A lone tyrosine is the only aromatic residue in the largely helical site considered here, on a HigA-family addiction module antidote protein from an Alphaproteobacteria bacterium. The binder was a nanobody, numbered sequentially along its chain. All structures and binding effects were computed rather than measured, and may be mistaken.

Target sequence: MAINRKDLDAGVVDFAGLVSGEKIAPIHPGEILGEMIRSRNITPYRVAKDTKMPLTRLTAILGGSRAITADTSIRLGKYFGQGPAFWLNLQAAYGIRKALADEDAFQGIEPLVESG

Starting nanobody: EVQLQASGGGFVQPGGSLRLSCAASGSTSSRFPVGWFRQAPGKEREFVSAIIFGRREYSYYADSVKGRFTISRDNSKNTVYLQMNSLRAEDTATYYCAPDGGADDDDDAKYWGQGTQVTVSS

Co-folded model of the target and the binder:
Amino acid sequence: MAINRKDLDAGVVDFAGLVSGEKIAPIHPGEILGEMIRSRNITPYRVAKDTKMPLTRLTAILGGSRAITADTSIRLGKYFGQGPAFWLNLQAAYGIRKALADEDAFQGIEPLVESG
Amino acid sequence: EVQLQASGGGFVQPGGSLRLSCAASGSTSSRFPVGWFRQAPGKEREFVSAIIFGRREYSYYADSVKGRFTISRDNSKNTVYLQMNSLRAEDTATYYCAPDGGADDDDDAKYWGQGTQVTVSS
């Protein structure tokens, strides 16, 4: 048996890849944003204009070369009706998943042991 | 720094076709977004089409050109094409390609370059 329910509920297992046996590359939040734009039949040009941000900022985010900042998250959240933190939270999750792809960088860090 | 140069304009009758090219100069293998814009005399510059590269290649079109224009890229030549079919008199304009920097209204010559003239007339 691979993973029992007690371990999963306690957060002991935080690796969906071990359950599936496959490691999934992180998806930049610009991919999600791009899909939202396309599904609404609008263009990056219109989004940039309506949110009052530079088009080059938006296209860099859509292409995955630029991170979503708090300023951008507030503008997009207001524009799409998702609240101000939605996009920033996606960016943070992406950042963690991307950093964890370098398994060696965090090797040897042990949890704090507390007696009690 | 990437330099973009638009070419391929010309005279064409209504209903005709043209293919514009946007060539990137310099030694780069990286993909970058390219936008096509156009400006007719006395009018503001307007968005035409863009190609943006994420996990896949994504294309966008202004409503006025959907179904008639197709944007594409030849990676072997670092060139983006705008295939313009079913051309109309209202498509007459100077066409520019830019790394999507032209939306800020400030004219930055390095973003817009010289453009290429498309004239649709009988």
């Amino acid at each position: 048996m691979a993973i029992n329910r007690k371990d999963l509920d306690a957060g002991v297992v935080d690796f969906a890849g071990l359950v599936s046996g496959e490691k999934i590359a992180p998806i930049h939040p610009g991919e999600i944003l791009g899909e939202m734009i396309r599904s609404r039949n609008i263009t990056p040009y219109r989004v940039a204009k309506d949110t009052k941000m530079p088009l080059t900022r938006l296209t860099a985010i859509l292409g995955g070369s630029r991170a979503i900042t708090a300023d951008t998250s507030i503008r997009l959240g207001k524009y799409f009706g998702q609240g101000p933190a939605f996009w920033l939270n996606l960016q943070a999750a992406y950042g963690i998943r991307k950093a964890l792809a370098d398994e060696d960088a965090f090797q040897g860090i042990e949890p704090l042991v507390e007696s009690g | 720094e990437v330099q973009l140069q638009a070419s391929g304009g010309g005279f064409v009758q209504p209903g005709g076709s043209l293919r514009l090219s946007c060539a990137a100069s310099g030694s780069t293998s990286s993909r970058f977004p390219v936008g096509w814009f156009r400006q007719a005399p006395g009018k503001e510059r307007e968005f035409v089409s863009a190609i943006i590269f994420g996990r896949r290649e994504y294309s966008y079109y202004a409503d006025s050109v959907k179904g008639r224009f197709t944007i594409s890229r030849d990676n072997s030549k670092n060139t983006v094409y705008l295939q313009m079919n079913s051309l109309r008199a209202e498509d007459t304009a100077t066409y520019y390609c830019a790394p999507d920097g032209g939306a800020d209204d400030d004219d930055d010559a390095k973003y817009w370059g010289q453009g290429t003239q498309v004239t649709v007339s009988s």

In the starting model, nanobody Phe37 and Phe47 lay against that tyrosine, target Tyr45. From CDR2, Ile52 met target Thr59 and Leu62, while Arg55 and Tyr58 hydrogen-bonded to target Glu31. Each design was made from, and compared with, the best so far, termed the reference.

## Design 1

Ala103Met in CDR3 was predicted to weaken binding. The alanine had no stable target contact, and the methionine variant could not be placed reliably, so the cause remained unclear.

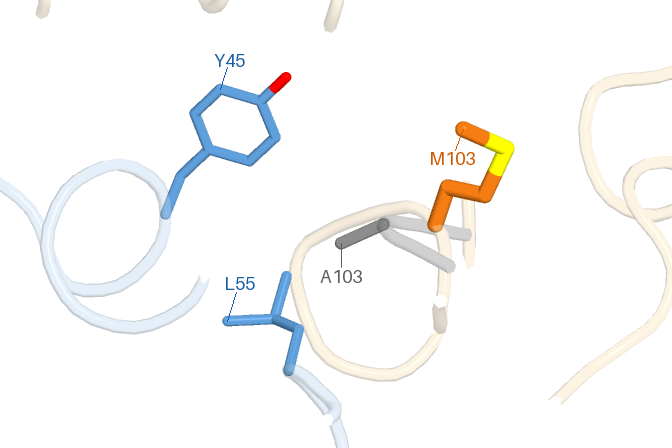
Ala103Met near target Tyr45 and Leu55, with the old side chain gray, the new one orange and target residues blue. Dashes in these pictures mark polar contacts in a single prediction; the discussion ignores those that don't recur across predictions.

## Design 2

Phe32His in CDR1 gave a predicted gain and became the reference. Neither ring made steady contact with the target. Nanobody Lys66, in the framework, acquired a hydrogen bond to target Asn41, but any link to the more polar histidine was indirect.

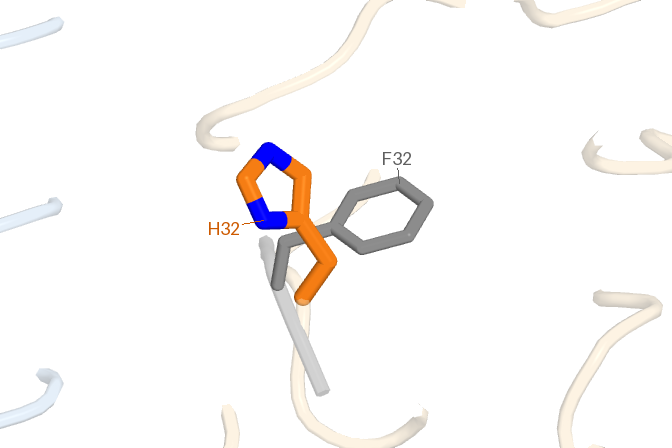
Phe32His, with no target residue close enough to be drawn.

## Design 3

Ser59Leu in CDR2 produced a large predicted loss. The serine had not engaged the target, and no dependable complex emerged with leucine, leaving the result unexplained by contacts.

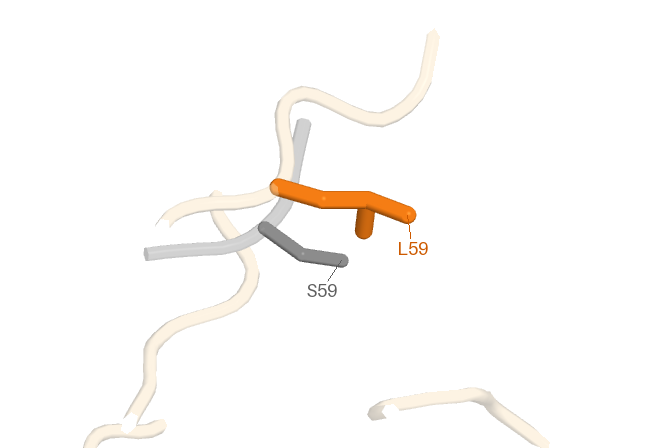
Ser59Leu, with no target residue within drawing range.

## Design 4

Arg55Tyr in CDR2 was predicted to be highly damaging. The arginine had rested against target Ile27 and Glu31, with a backbone hydrogen bond to the latter. The variant's placement was uncertain, but a neutral, rigid ring may have suited this acidic spot less than a flexible, positive side chain.

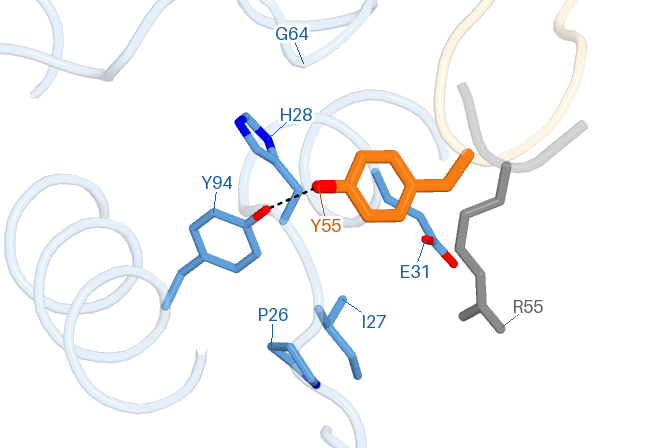
Arg55Tyr among target residues including Ile27, His28 and Glu31.

## Design 5

Phe53Asn + Asp100Asn + Gly102Thr led to a predicted loss. In CDR3, Asp100 had made a backbone hydrogen bond to target Thr59 and Gly102 had grazed target Leu55 and Thr56; Phe53 in CDR2 had only brushed target Gly63. The variant yielded no reliable model, and no single substitution could be blamed.

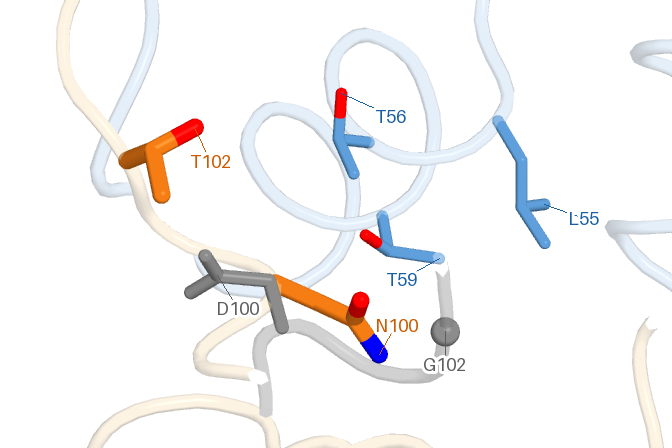
Asp100Asn and Gly102Thr with target Leu55, Thr56 and Thr59.

## Design 6

Arg55Gln + Gly101Arg + Tyr111Arg was predicted to weaken binding greatly. It removed the positive charge beside target Glu31 and put arginines at CDR3 positions that had lightly touched the uncharged target residues Leu55, Thr56 and Thr59. Any of these changes could have been unfavorable, and the complex was too uncertain to show which.

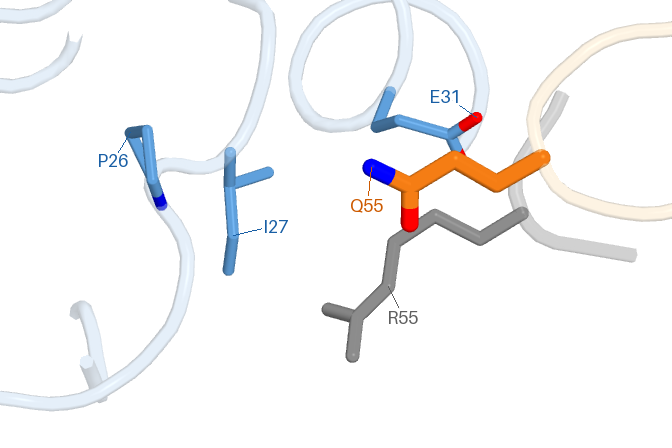
Arg55Gln with target Pro26, Ile27 and Glu31.

## Design 7

Pro33Ala in CDR1 was predicted to strengthen binding and was carried forward. The proline had made no lasting contact, and the alanine only skimmed target Thr59. Neighboring His32, however, now lay against Thr59 and hydrogen-bonded to it and to the backbone of target Ala60. Removing the proline's constraint may have let the loop settle onto this helix. Nanobody Arg55 meanwhile lost its Ile27 contact and its backbone bond to Glu31.

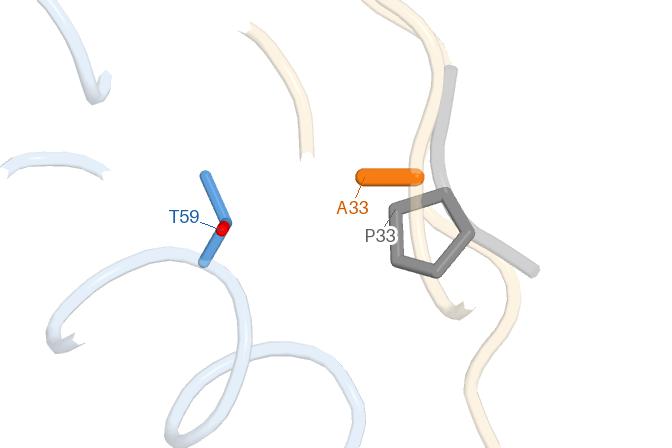
Pro33Ala beside target Thr59.

## Design 8

Gly102Gln in CDR3 brought a large predicted loss. The glycine had been at the edge of target Leu55 and Thr56, whereas the glutamine found no steady partner. The nanobody shifted, losing the hydrogen bonds from His32 to target Thr59 and Ala60 and from the Asp100 backbone to Thr59. A long side chain apparently did not fit this arrangement.

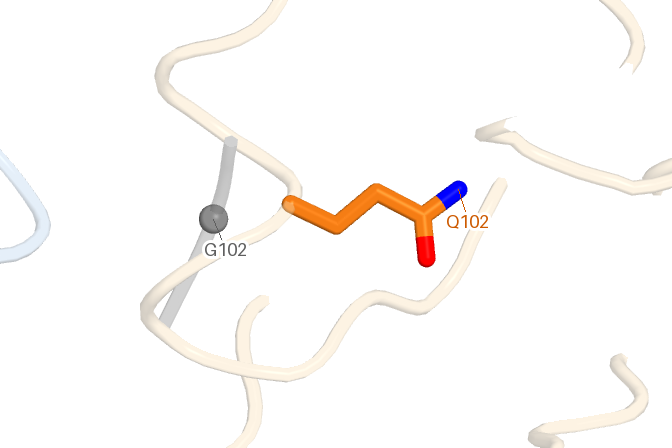
Gly102Gln, with the old binder laid onto the new pose and no target residue close enough to be drawn.

## Design 9

Gly101Thr in CDR3 was predicted to be very damaging. The glycine had made glancing contact with target Leu55 and Thr59, and the variant had no trustworthy placement. A branched side chain may have been hard to accommodate in this particular background.

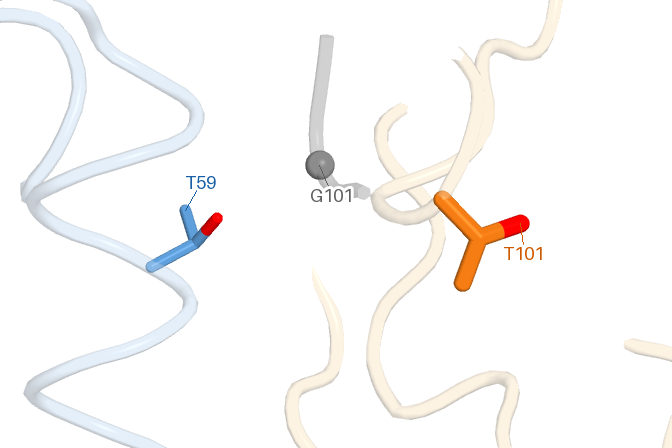
Gly101Thr near target Thr59, with the variant laid onto the earlier design's pose.

## Design 10

Tyr58Gln + Ser59Leu + Gly101Thr was predicted to be advantageous, and all three substitutions entered the reference. Tyr58 had leaned on target Arg38. Gln58 instead hydrogen-bonded to Arg38 and to the target backbone at Gly30 and Leu62, and also lay against Leu62, as suits an amide that can both donate and accept hydrogen bonds. Nanobody Leu59 just reached Arg38, and Thr101 settled against target Thr56.

Nanobody Ala33, Ala50 and Asp100 gained packing against target Thr59, Tyr45 and Leu55, respectively, while His32 lost its hydrogen bonds and Tyr60 its bond to Arg38. Ser59Leu and Gly101Thr had each caused a large predicted loss alone, so Gln58 may have reseated the nanobody in a way that admitted them. It was not tested separately, however, and the gain belonged to the combination.

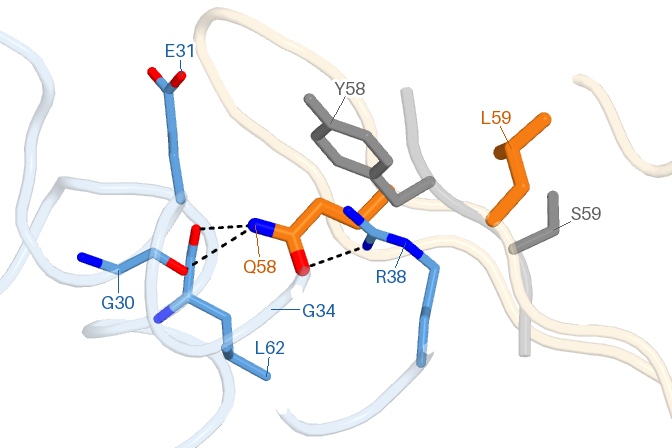
Tyr58Gln and Ser59Leu with target Gly30, Glu31, Gly34, Arg38 and Leu62.

## Design 11

Ile52Leu in CDR2 was predicted to weaken binding sharply. Both isomers sat against target Thr59 and Leu62, but with leucine, Gln58 lost its bond to the target Gly30 backbone. Nanobody Arg55 also exchanged a salt bridge with target Glu31 for a main-chain hydrogen bond with Gly63. Isoleucine's branching near the backbone probably helped position the surrounding loop.

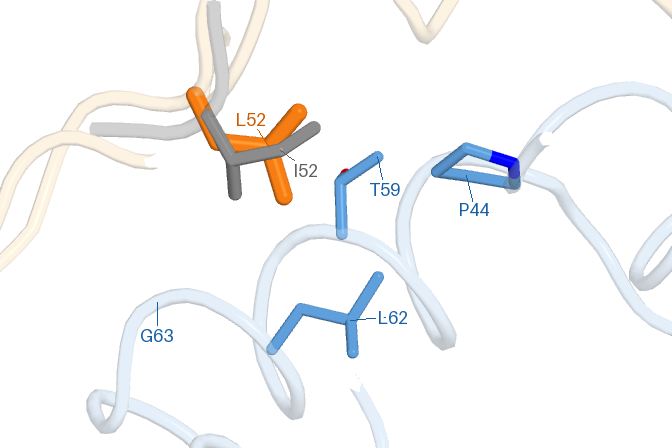
Ile52Leu with target Pro44, Thr59, Leu62 and Gly63.

## Design 12

A large predicted loss followed Ile52Leu + Asp100Thr + Asp104Leu. Besides altering Ile52 at target Thr59 and Leu62, the design replaced Asp100, which had contacted target Leu55 and Thr56 and hydrogen-bonded to Thr59. Asp104 had no steady partner. No credible complex was obtained, and Ile52Leu alone could have accounted for the loss.

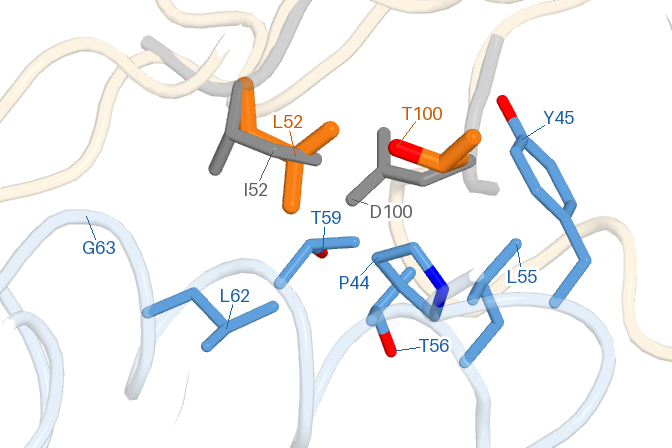
Asp100Thr and Ile52Leu near target Leu55, Thr56, Thr59 and Leu62, with the variant laid onto the earlier design's pose.

## Design 13

Arg56Ser in CDR2 was predicted to be tolerated, with essentially no change, and was not retained. Both side chains only brushed target Glu31. Nanobody Arg55 again traded its Glu31 salt bridge for a main-chain bond to target Gly63, suggesting that this exchange did not itself explain the loss in design 11.

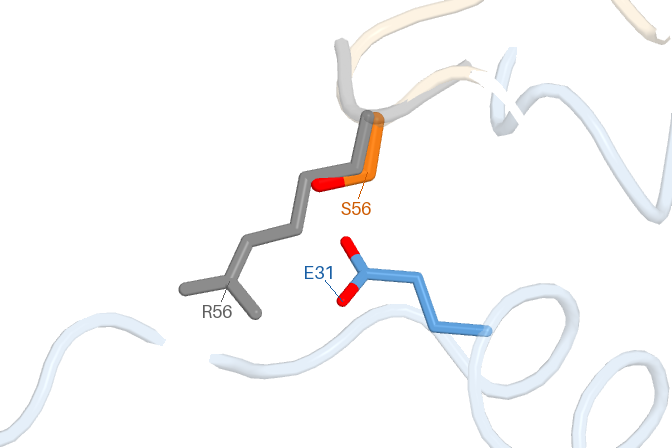
Arg56Ser beside target Glu31.

## Design 14

Gly102Ala in CDR3 gave a predicted gain and became the reference. Neither residue contacted the target steadily, so the contacts offered no explanation. A methyl group may have stiffened the loop without the bulk of the glutamine or threonine tried earlier.

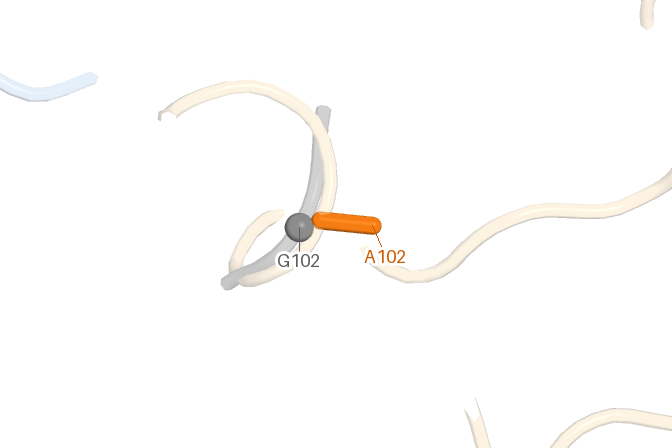
Gly102Ala, with no target residue near enough to be shown.

## Design 15

Ala33Val + Ala50Val + Asp100Glu was predicted to be strongly damaging. Val33 kept the contact with target Thr59, but Val50 lost the one with target Tyr45. Glu100 reached only target Thr56, giving up Leu55 and Thr59, including the hydrogen bond. Nanobody His32 also parted from target Thr59 and Ala60, and Arg56 from Glu31. Every substitution added bulk, which together may have pushed closely fitted surfaces apart.

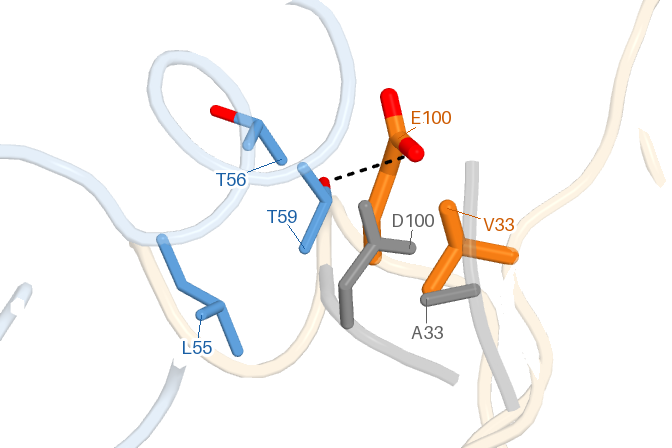
Asp100Glu and Ala33Val with target Leu55, Thr56 and Thr59.

## Design 16

His32Tyr + Gln58Trp + Leu59Ser resulted in a large predicted loss. Tyr32 lay against target Thr59 and Ala60 as histidine had, while Ser59 lost the leucine's light touch on target Arg38. Trp58 spread over target Glu31, Gly34, Glu35 and Leu62 and kept the bond to the Leu62 backbone, but lacked those to Gly30 and Arg38.

Nanobody Ile52 gained contact with target Pro44 and Arg55 bonded to the Gly63 backbone, but Arg56 came close to the like-charged target Arg38. Added packing seemingly did not offset the poorer polar fit, although the substitutions were not separated.

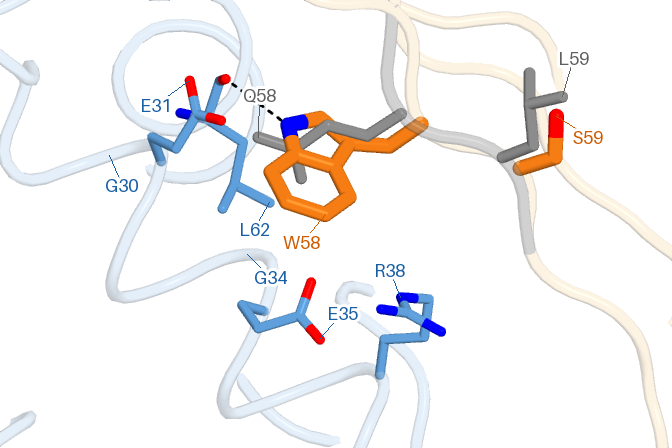
Gln58Trp and Leu59Ser with target Gly30, Glu31, Gly34, Glu35, Arg38 and Leu62.

## The final design and the target's preferences

Design 14 was the best overall, carrying Phe32His + Pro33Ala + Tyr58Gln + Ser59Leu + Gly101Thr + Gly102Ala. Its interface was modelled with confidence and represented a large predicted gain over the start.

Final nanobody: EVQLQASGGGFVQPGGSLRLSCAASGSTSSRHAVGWFRQAPGKEREFVSAIIFGRREQLYYADSVKGRFTISRDNSKNTVYLQMNSLRAEDTATYYCAPDTAADDDDDAKYWGQGTQVTVSS

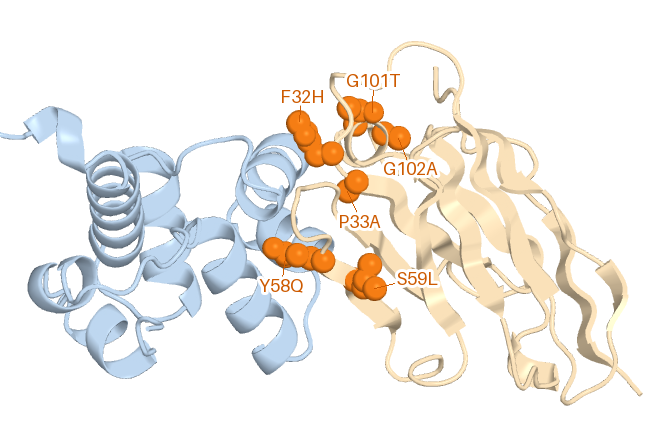
The final complex, with the target pale blue, the binder pale orange and side chains that differ from the start as orange spheres.

The predictions favored covering target Tyr45 with nonpolar residues, here nanobody Phe37, Phe47 and Ala50, with Tyr60 against target Ile37, Arg38 and Pro44. Target Thr59 was best surrounded by closely fitting side chains: His32, Ala33, Ile52 and a short, hydrogen-bonding Asp100. Nanobody Thr101, Ala103 and Asp104 extended the interface along target Leu55 and Thr56.

The polar side of the site suited an amide at nanobody position 58, bridging target Arg38 and exposed backbone, in combination with Leu59 and Thr101. Nanobody Asp63 and Lys66 hydrogen-bonded to target Asn41. A positive charge near target Glu31 also appeared favorable: Arg56 made the final salt bridge but had earlier been replaceable, whereas both designs lacking Arg55 showed large predicted losses.

The predictions disfavored leucine at nanobody position 52, long side chains at 102 and 103, and combined enlargement of 33, 50 and 100. Bulk at 58 and a positive charge close to target Arg38 were also suspect. Overall, they favored compact side chains and well-placed hydrogen bonds, with positions 59 and 101 judged together with the rest of the interface.